# Reading a Bacterial Surface Through F21

What should a binder do with a phenylalanine that sits on a protein's surface, greasy and flat, with charged residues close by? Hold that question while we look at the two partners. The target is the Peptidase S12 Pab87-related C-terminal domain-containing protein, from bacteria. The binder is a nanobody. Every structure and every effect on binding described here is a computed prediction; nothing was measured.

Target sequence: MRIDSKIYDAYVGQYELAPDFIITVSKEDNRLVAQAPGHPKIELLPESEIEFFVKEYDAQIMFVWSRNGEVTHSTIRLNGREAQAKKIK

Starting nanobody: QVQLQESGGGLVQPGGSLRLSCAASGSTISDHLVGWYRQVPGKERELVATIFGSGNTYFADSARGRFTISRGNAKNTVYLQMNNLKPEDTAVYYCWSLDIFTGSSRTWGQGTQVTVSS

Predicted complex (target, then binder):
């Protein structure tokens, strides 16, 4: 089932894994893409409206919504552990 | 706090090989993102290769097919195997590591010189 790509507008922004390692998430041709510093853009493949996977790195990303209807951060699951990336823009 | 030390650089003829090492102390880096940048004086640093906590790898176009990146089994070390070296590979090579689970800035080594000359 295809995800309505309008929800992706809320996910666009910058997500801080570290002060010098900020991931840029953008929307291109109704697809959600992410880019780490010095690395190419890669597609985030939807598993649900909030959960995506990245084939290249065997990682899952979940966007977290606040009660105010804003995305505040994402969680990144890799090797059975979770990391947080705060949305800074 | 992790500290990184590069080694294995040197002078080599075109077509030769070098193996760079990035040895960590103070903390383990087995689940860190670890990568190599290189810098030619007067130019910006260029990402060469990355090995992720998962073991998956990335290579810049300039390195793909000639370089490999791996982790040492018994040591807290990441290796960059550089084959078929070309004069344009001449640079200072820096390793870096990132622990995505702490949110701290990357740690960088001090660099090792690679010179490829005919």
């Amino acid at each position: 089932m295809r995800i309505d790509s309008k929800i992706y507008d809320a996910y666009v922004g910058q997500y801080e894994l570290a002060p010098d390692f900020i991931i840029t998430v953008s929307k291109e041709d109704n697809r959600l893409v992410a880019q780490a510093p010095g690395h190419p853009k890669i597609e985030l493949l939807p598993e649900s409206e909030i959960e995506f996977f990245v084939k290249e790195y065997d990682a899952q990303i979940m966007f977290v919504w606040s009660r105010n209807g804003e995305v505040t951060h994402s969680t990144i699951r890799l090797n059975g552990r979770e990391a947080q990336a705060k949305k800074i823009k | 706090q992790v500290q990184l030390q590069e080694s294995g650089g040197g002078l080599v003829q075109p077509g030769g090989s070098l193996r760079l090492s990035c040895a960590a102390s103070g903390s383990t880096i087995s689940d860190h993102l670890v990568g190599w940048y290189r810098q030619v004086p007067g130019k910006e640093r260029e990402l060469v290769a990355t090995i992720f906590g998962s073991g998956n790898t990335y290579f810049a176009d300039s390195a793909r097919g000639r370089f490999t990146i791996s982790r040492g089994n018994a040591k807290n070390t990441v290796y960059l195997q550089m084959n078929n070296l070309k004069p344009e590979d001449t640079a200072v090579y820096y390793c870096w590591s990132l622990d995505i689970f702490t949110g701290s800035s990357r740690t960088w080594g001090q660099g090792t010189q690679v010179t490829v000359s005919s």

The phenylalanine is the target's F21. In the starting model, the binder's L33, W96 and L98 rest against it. Around it lie D20, which pairs with the binder's R106, and R81, which pairs with the binder's D31. Further out, the target's H39, P40 and Y57 meet CDR2, while L17, R81, E82 and A83 meet the tip of CDR3. This design is the first baseline.

## The tip of CDR3 and the edge of CDR2

What if CDR2 takes N56K while CDR3 takes I100Y and F101S? Computed binding goes down sharply, and the baseline stands. N56 had bonded to the backbone of the target's E56, I100 had touched L17 and A83, and F101 had covered R81, E82 and A83. The variant yields no trustworthy pose. Serine's loss of the aromatic ring may contribute, but the three substitutions can't be separated.

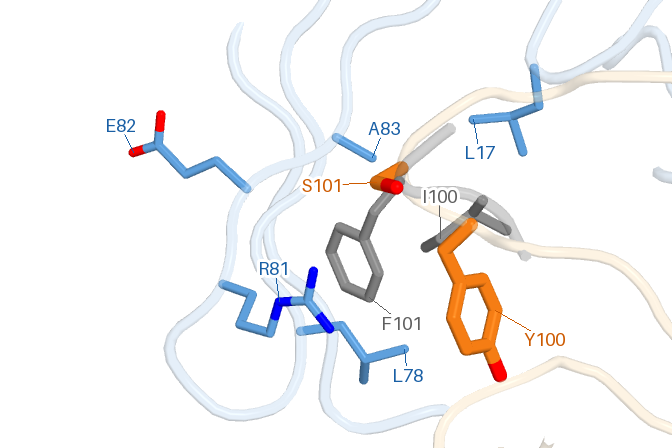
I100Y and F101S laid onto the earlier pose, near target residues L17, L78, R81, E82 and A83; old side chains are gray, new ones orange, target residues blue. The close-ups each come from a single predicted structure, whose polar contacts are dashed; some don't hold up in repeat predictions, and the text doesn't count them.

Suppose position 101 keeps a ring and gains only a hydroxyl, F101Y? The predicted effect is neutral, so F101 stays in the baseline. Y101 still lies over R81, E82 and A83, and its side chain adds a hydrogen bond to the backbone of L78. That extra bond probably counts for little by itself.

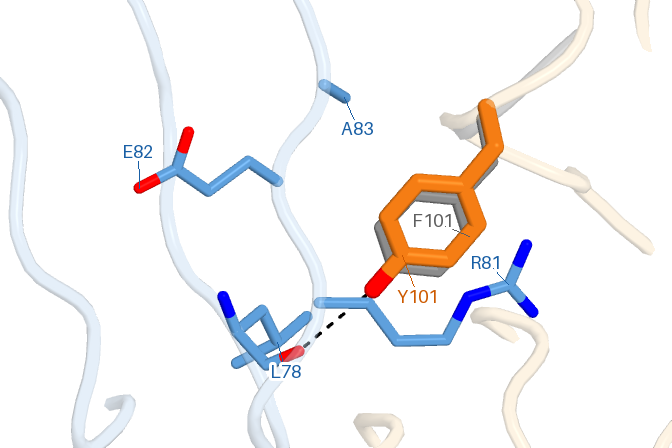
F101Y beside target residues L78, R81, E82 and A83.

Can S54L and Y58N in CDR2 be combined with G103A in CDR3? This trio is predicted to be strongly deleterious and is dropped. Y58 had packed against H39 and P40, while S54 and G103 made only light contact. The model can't place the variant reliably. Asparagine has no ring to cover H39 and P40, a possible reason for the loss.

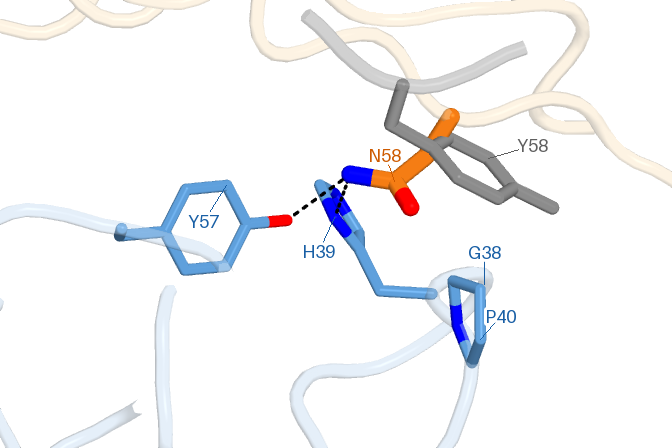
Y58N beside target residues G38, H39, P40 and Y57.

Now try D31E in CDR1 with F101H and S105N in CDR3. What follows? Predicted affinity is far lower, and the baseline is unchanged. D31 had held R81 through a salt bridge, F101 had covered the neighboring strand, and S105 had grazed A18, P19 and D20. No dependable pose replaces these contacts. Histidine's smaller ring may cover less than phenylalanine's, though the other two changes could matter as much.

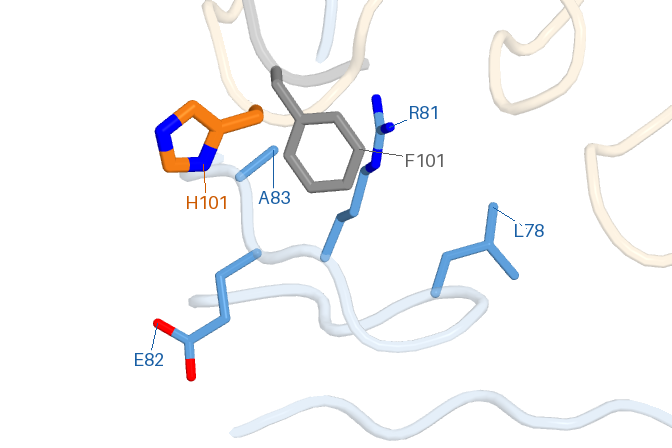
F101H beside target residues L78, R81, E82 and A83.

Does a large ring suit CDR2 if N56W arrives with S105Y and R106K? The trial is expected to reduce affinity greatly, so none of it is kept. N56 had bonded to the backbone of E56, and R106 had a salt bridge and hydrogen bonds with D20. The new arrangement is not confidently modelled. Lysine keeps the positive charge, so crowding by the two added rings is one possible explanation.

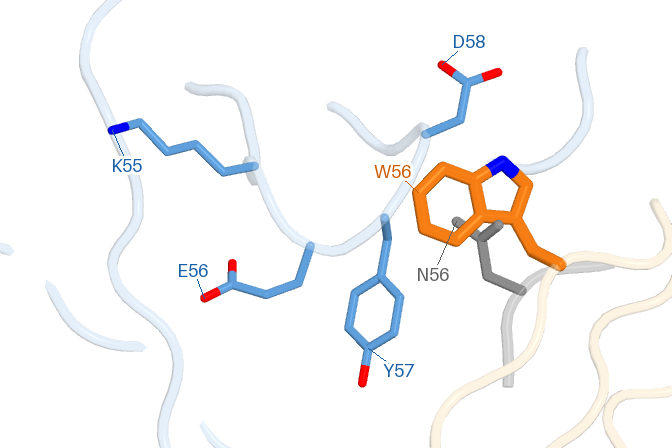
N56W beside target residues K55, E56, Y57 and D58.

What if S54N and N56Y join F101Y, the substitution that was neutral alone? This time computed binding goes up, and all three enter the baseline. N54 bonds to the backbone of Y57 and packs on L78 and N79, which S54 had only brushed. Y56 gives up its predecessor's bond to E56 but lies against Y57 and D58. Y101 again reaches the backbone of L78. The larger CDR2 side chains may be what helps, but no trial separates them.

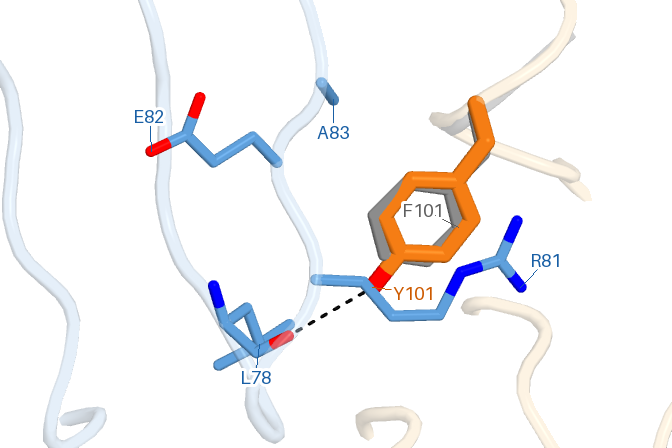
F101Y beside target residues L78, R81, E82 and A83.

With that baseline, how do Y56W, L98V and Y101D fare together? They are predicted to be severely deleterious, and the baseline holds. Y56 had packed on Y57 and D58, L98 on F21, and Y101 on R81, E82 and A83. The variant's pose can't be trusted. Aspartate removes a ring and puts a negative charge near E82, a plausible though unproven cause.

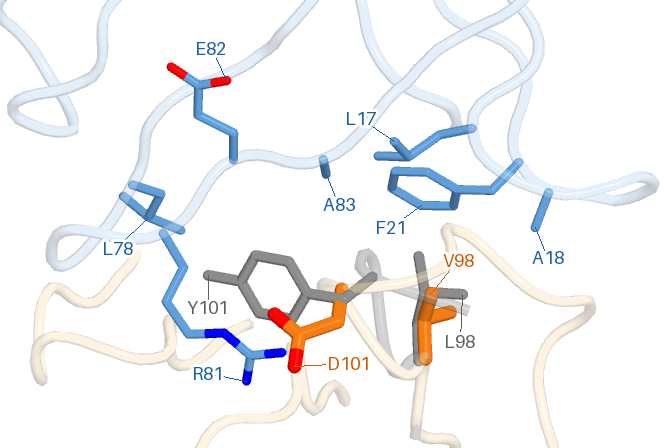
Y101D and L98V laid onto the earlier pose, near target residues L17, A18, F21, L78, R81, E82 and A83.

## The base of CDR3, beside D20

Is the arginine at the base of CDR3 needed at all, or will R106G do? The predicted effect is neutral, and R106 remains for now. Glycine loses the salt bridge to D20 and the packing on F21, yet its backbone still bonds to D20. W96 gains a hydrogen bond to D20, which may offset part of the loss.

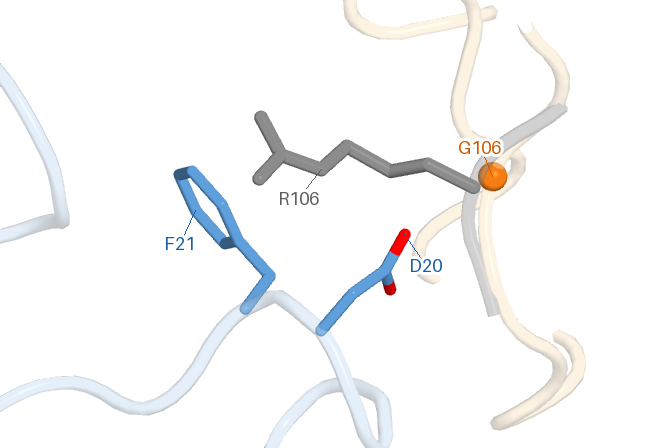
R106G beside target residues D20 and F21.

What happens when D31S and L33S alter CDR1 while S104T alters CDR3? Predicted affinity is much lower, and the baseline is kept. D31 had its salt bridge with R81, L33 had packed on F21, and S104 had lightly touched A18 and P19. None of this survives in a reliable pose. Serine is neither charged nor greasy, so it probably serves neither CDR1 position well.

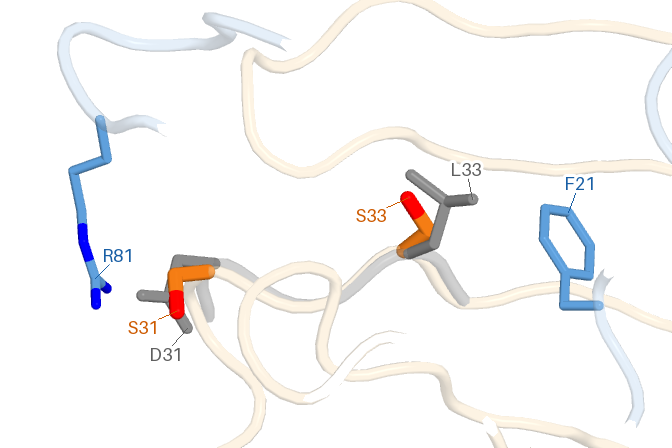
L33S and D31S laid onto the earlier pose, near target residues F21 and R81.

Could gentler changes, D31E with Y56T and R106Q, be tolerated? No: computed binding goes down a great deal, and nothing is carried forward. Yet E31 keeps the salt bridge with R81, T56 still touches Y57, and Q106 still meets D20. The small contact losses at D58 and F21 don't fully explain so large a drop.

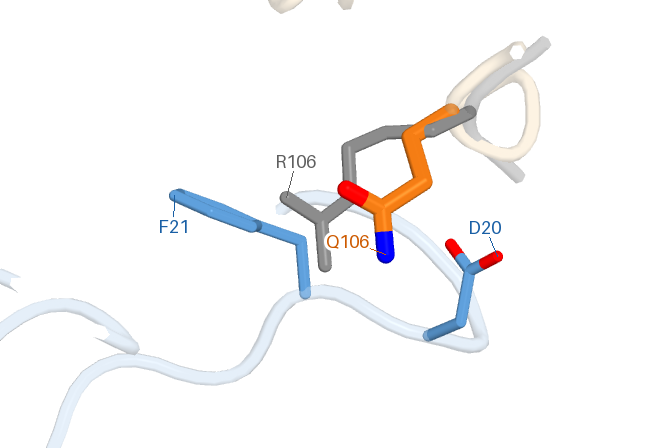
R106Q beside target residues D20 and F21.

## CDR2 against Y57, L78 and N79

Does position 56 need an aromatic ring, or will Y56I serve? It is predicted to be neutral, and Y56 stays in the baseline. Isoleucine keeps the packing on Y57 but loses D58. A greasy side chain of moderate size seems to be enough here.

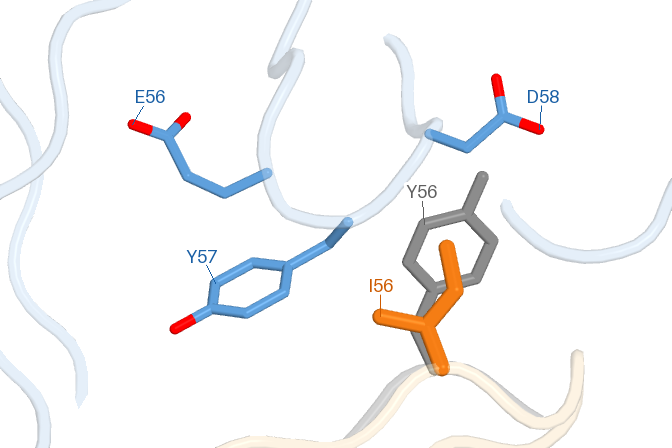
Y56I beside target residues E56, Y57 and D58.

What does a stiffer residue do at the tip of CDR2, with G53P? It is expected to enhance affinity, and P53 joins the baseline. G53 had only brushed L78 and N79; P53 packs on both, and its backbone bonds to N79, although N54 loses its packing on L78. Proline's extra surface and rigidity may both help, and because the substitution was made alone, the predicted gain belongs to it.

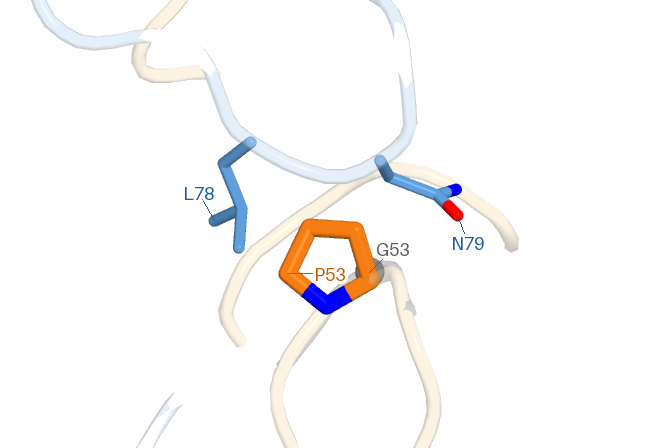
G53P beside target residues L78 and N79.

Does R106G look any different now that P53 is in place? The predicted effect is again neutral, so R106 stays. The salt bridge to D20 goes and the backbone bond remains. W96 now packs on F21 and L98 on A18, while I100 loses L17. Such small exchanges may roughly cancel.

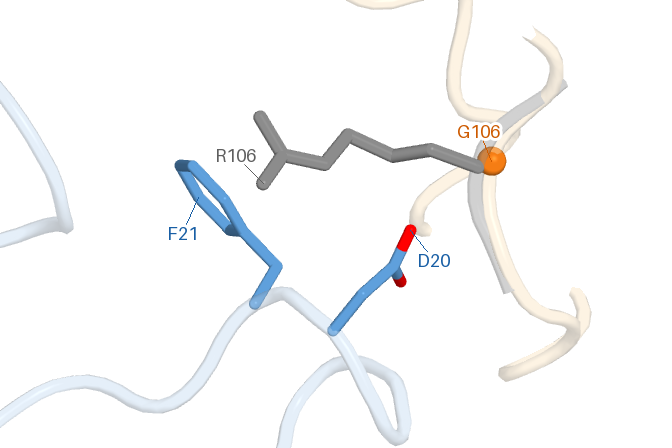
R106G beside target residues D20 and F21.

Can P53R and Y56T in CDR2 be paired with G103L in CDR3? Their combined effect is predicted to be strongly negative, and the baseline stays put. P53 had packed on L78 and N79, and Y56 on E56, Y57 and D58; G103 had lain lightly near L17, A18 and P19. No firm pose emerges. Threonine offers less greasy surface than tyrosine, which may be part of the trouble.

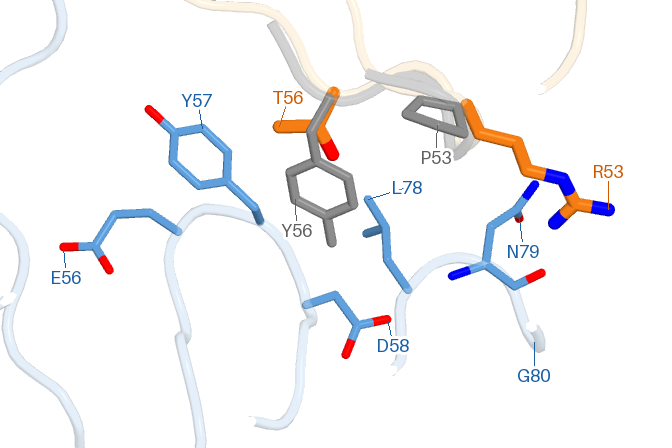
P53R and Y56T laid onto the earlier pose, near target residues E56, Y57, D58, L78, N79 and G80.

## Between H39 and F21

Will leucine do at two positions, Y58L and I100L, if S104Y comes too? Predicted affinity falls steeply, and all three are dropped. Y58 had packed on H39 and P40, and I100 on L17 and A83, but the variant has no convincing pose. Leucine is greasy but not aromatic, so position 58 may need its ring.

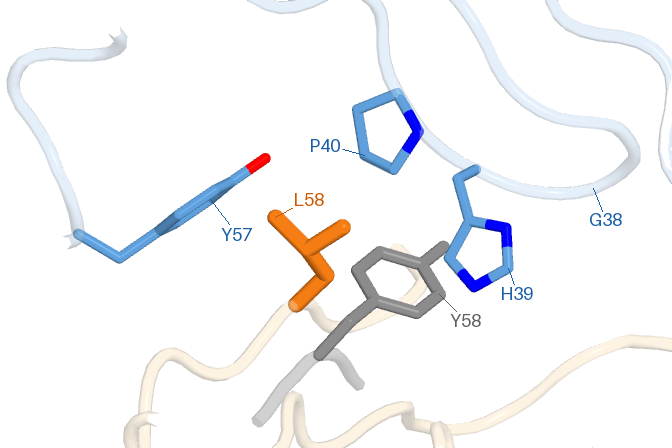
Y58L beside target residues G38, H39, P40 and Y57.

What of two modest swaps, L33I and F52Y, made alongside S104R? The set is predicted to be highly deleterious, and the baseline survives. L33 had packed on F21 and F52 on Y57. With no reliable pose, the contacts can't say which change matters; arginine's bulk and charge near A18 and P19 are one suspect.

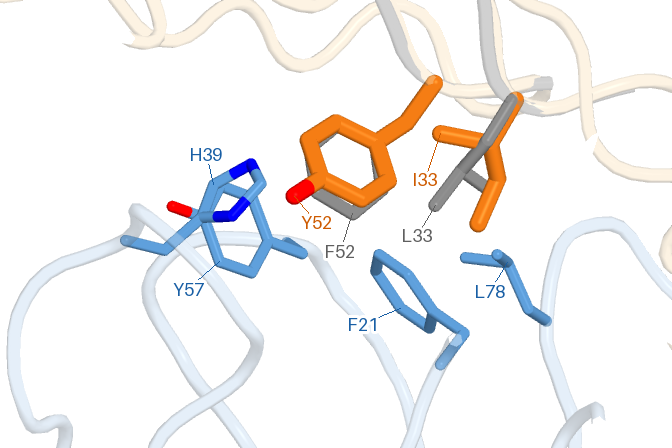
F52Y and L33I laid onto the earlier pose, near target residues F21, H39, Y57 and L78.

And if F52W goes in with Y56I and R106G, both neutral when tried alone? Computed binding goes up, and all three are carried forward. F52 had packed on Y57 only; W52 spreads over F21, H39, Y57 and L78. I56 keeps Y57, and G106 keeps its backbone bond to D20. The larger aromatic surface of tryptophan is the likeliest source of the gain, though F52W was never tested alone.

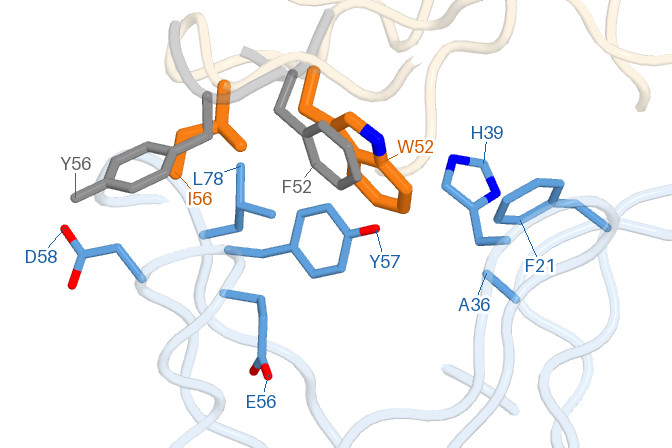
F52W and Y56I beside target residues F21, A36, H39, E56, Y57, D58 and L78.

Can more bulk help elsewhere, through D31W, P53F and S105V? The predicted effect is heavily negative, and the baseline is retained. W31 loses the salt bridge and hardly meets R81, while F53 keeps L78 but not the backbone bond to N79. V105 does gain packing on P19 and D20. Losing the charge that pairs with R81 may outweigh that.

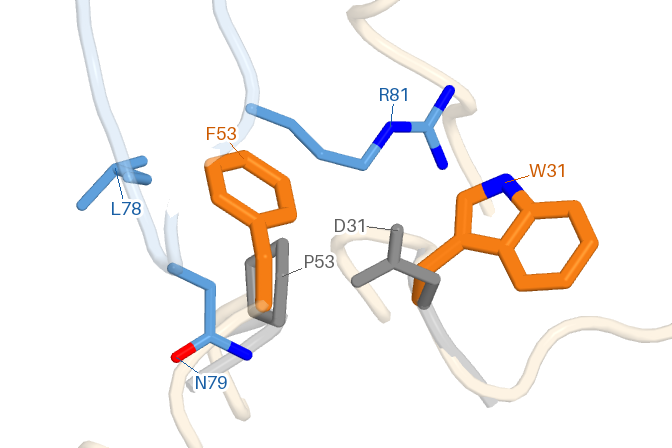
P53F and D31W beside target residues L78, N79 and R81.

Finally, does Y101 need its hydroxyl, or is Y101F as good? The substitution is predicted to be neutral, and Y101 stays. F101 loses the hydrogen bond to the backbone of L78 but still packs on R81, E82 and A83. As in the earlier swap at this position, the ring appears to matter more than the hydroxyl.

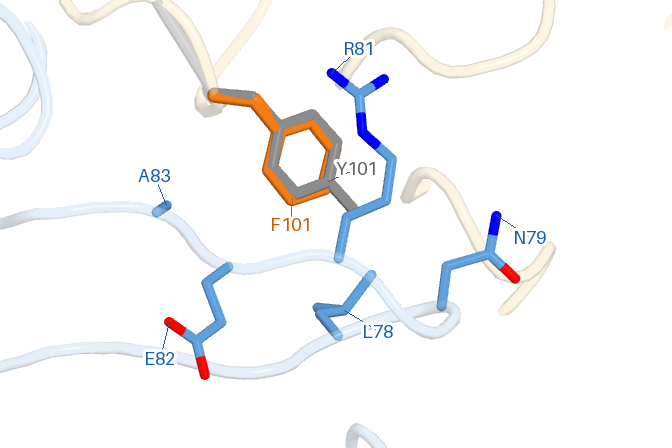
Y101F beside target residues L78, N79, R81, E82 and A83.

The overall best is therefore the last baseline, which carries F52W, G53P, S54N, N56I, F101Y and R106G. Its predicted affinity is far higher than the starting design's.

Final design: QVQLQESGGGLVQPGGSLRLSCAASGSTISDHLVGWYRQVPGKERELVATIWPNGITYFADSARGRFTISRGNAKNTVYLQMNNLKPEDTAVYYCWSLDIYTGSSGTWGQGTQVTVSS

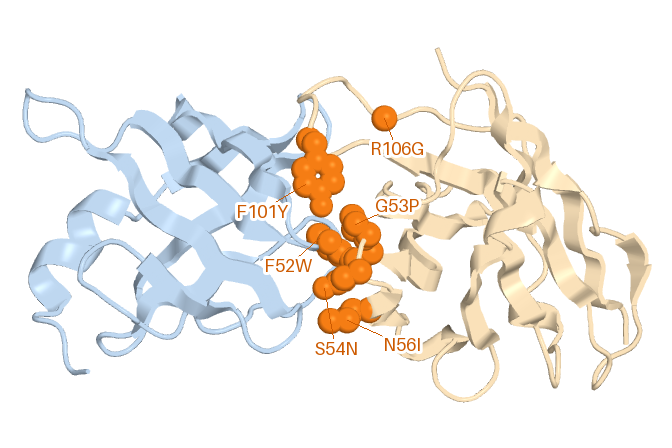
The whole final complex, target pale blue and binder pale orange, with the side chains that differ from the start as orange spheres.

## What this target wants from a binder

Around F21, the predictions favor greasy and aromatic side chains: L33, W96 and L98, with W52 reaching across to H39, Y57 and L78. Beside it, they favor a negative charge at position 31 to pair with R81. D31 is the safe choice, since glutamate kept the bridge but appeared only in groups that failed.

In CDR2, P53 has the clearest support. N54 suits the backbone of Y57, position 56 accepts tyrosine or isoleucine, and Y58 covers H39 and P40. In CDR3, I100 meets L17 and A83, and position 101 wants a large ring, with tyrosine and phenylalanine about equal. Position 106 can be arginine or glycine, so a salt bridge to D20 seems dispensable.

What should be avoided? The predictions disfavor groups that put small or acidic residues at 101, remove the charge at 31, or replace the ring at 58. Groups that changed 103, 104 or 105 also did badly. Those substitutions always came in company, so they are grounds for caution at each position, not proof.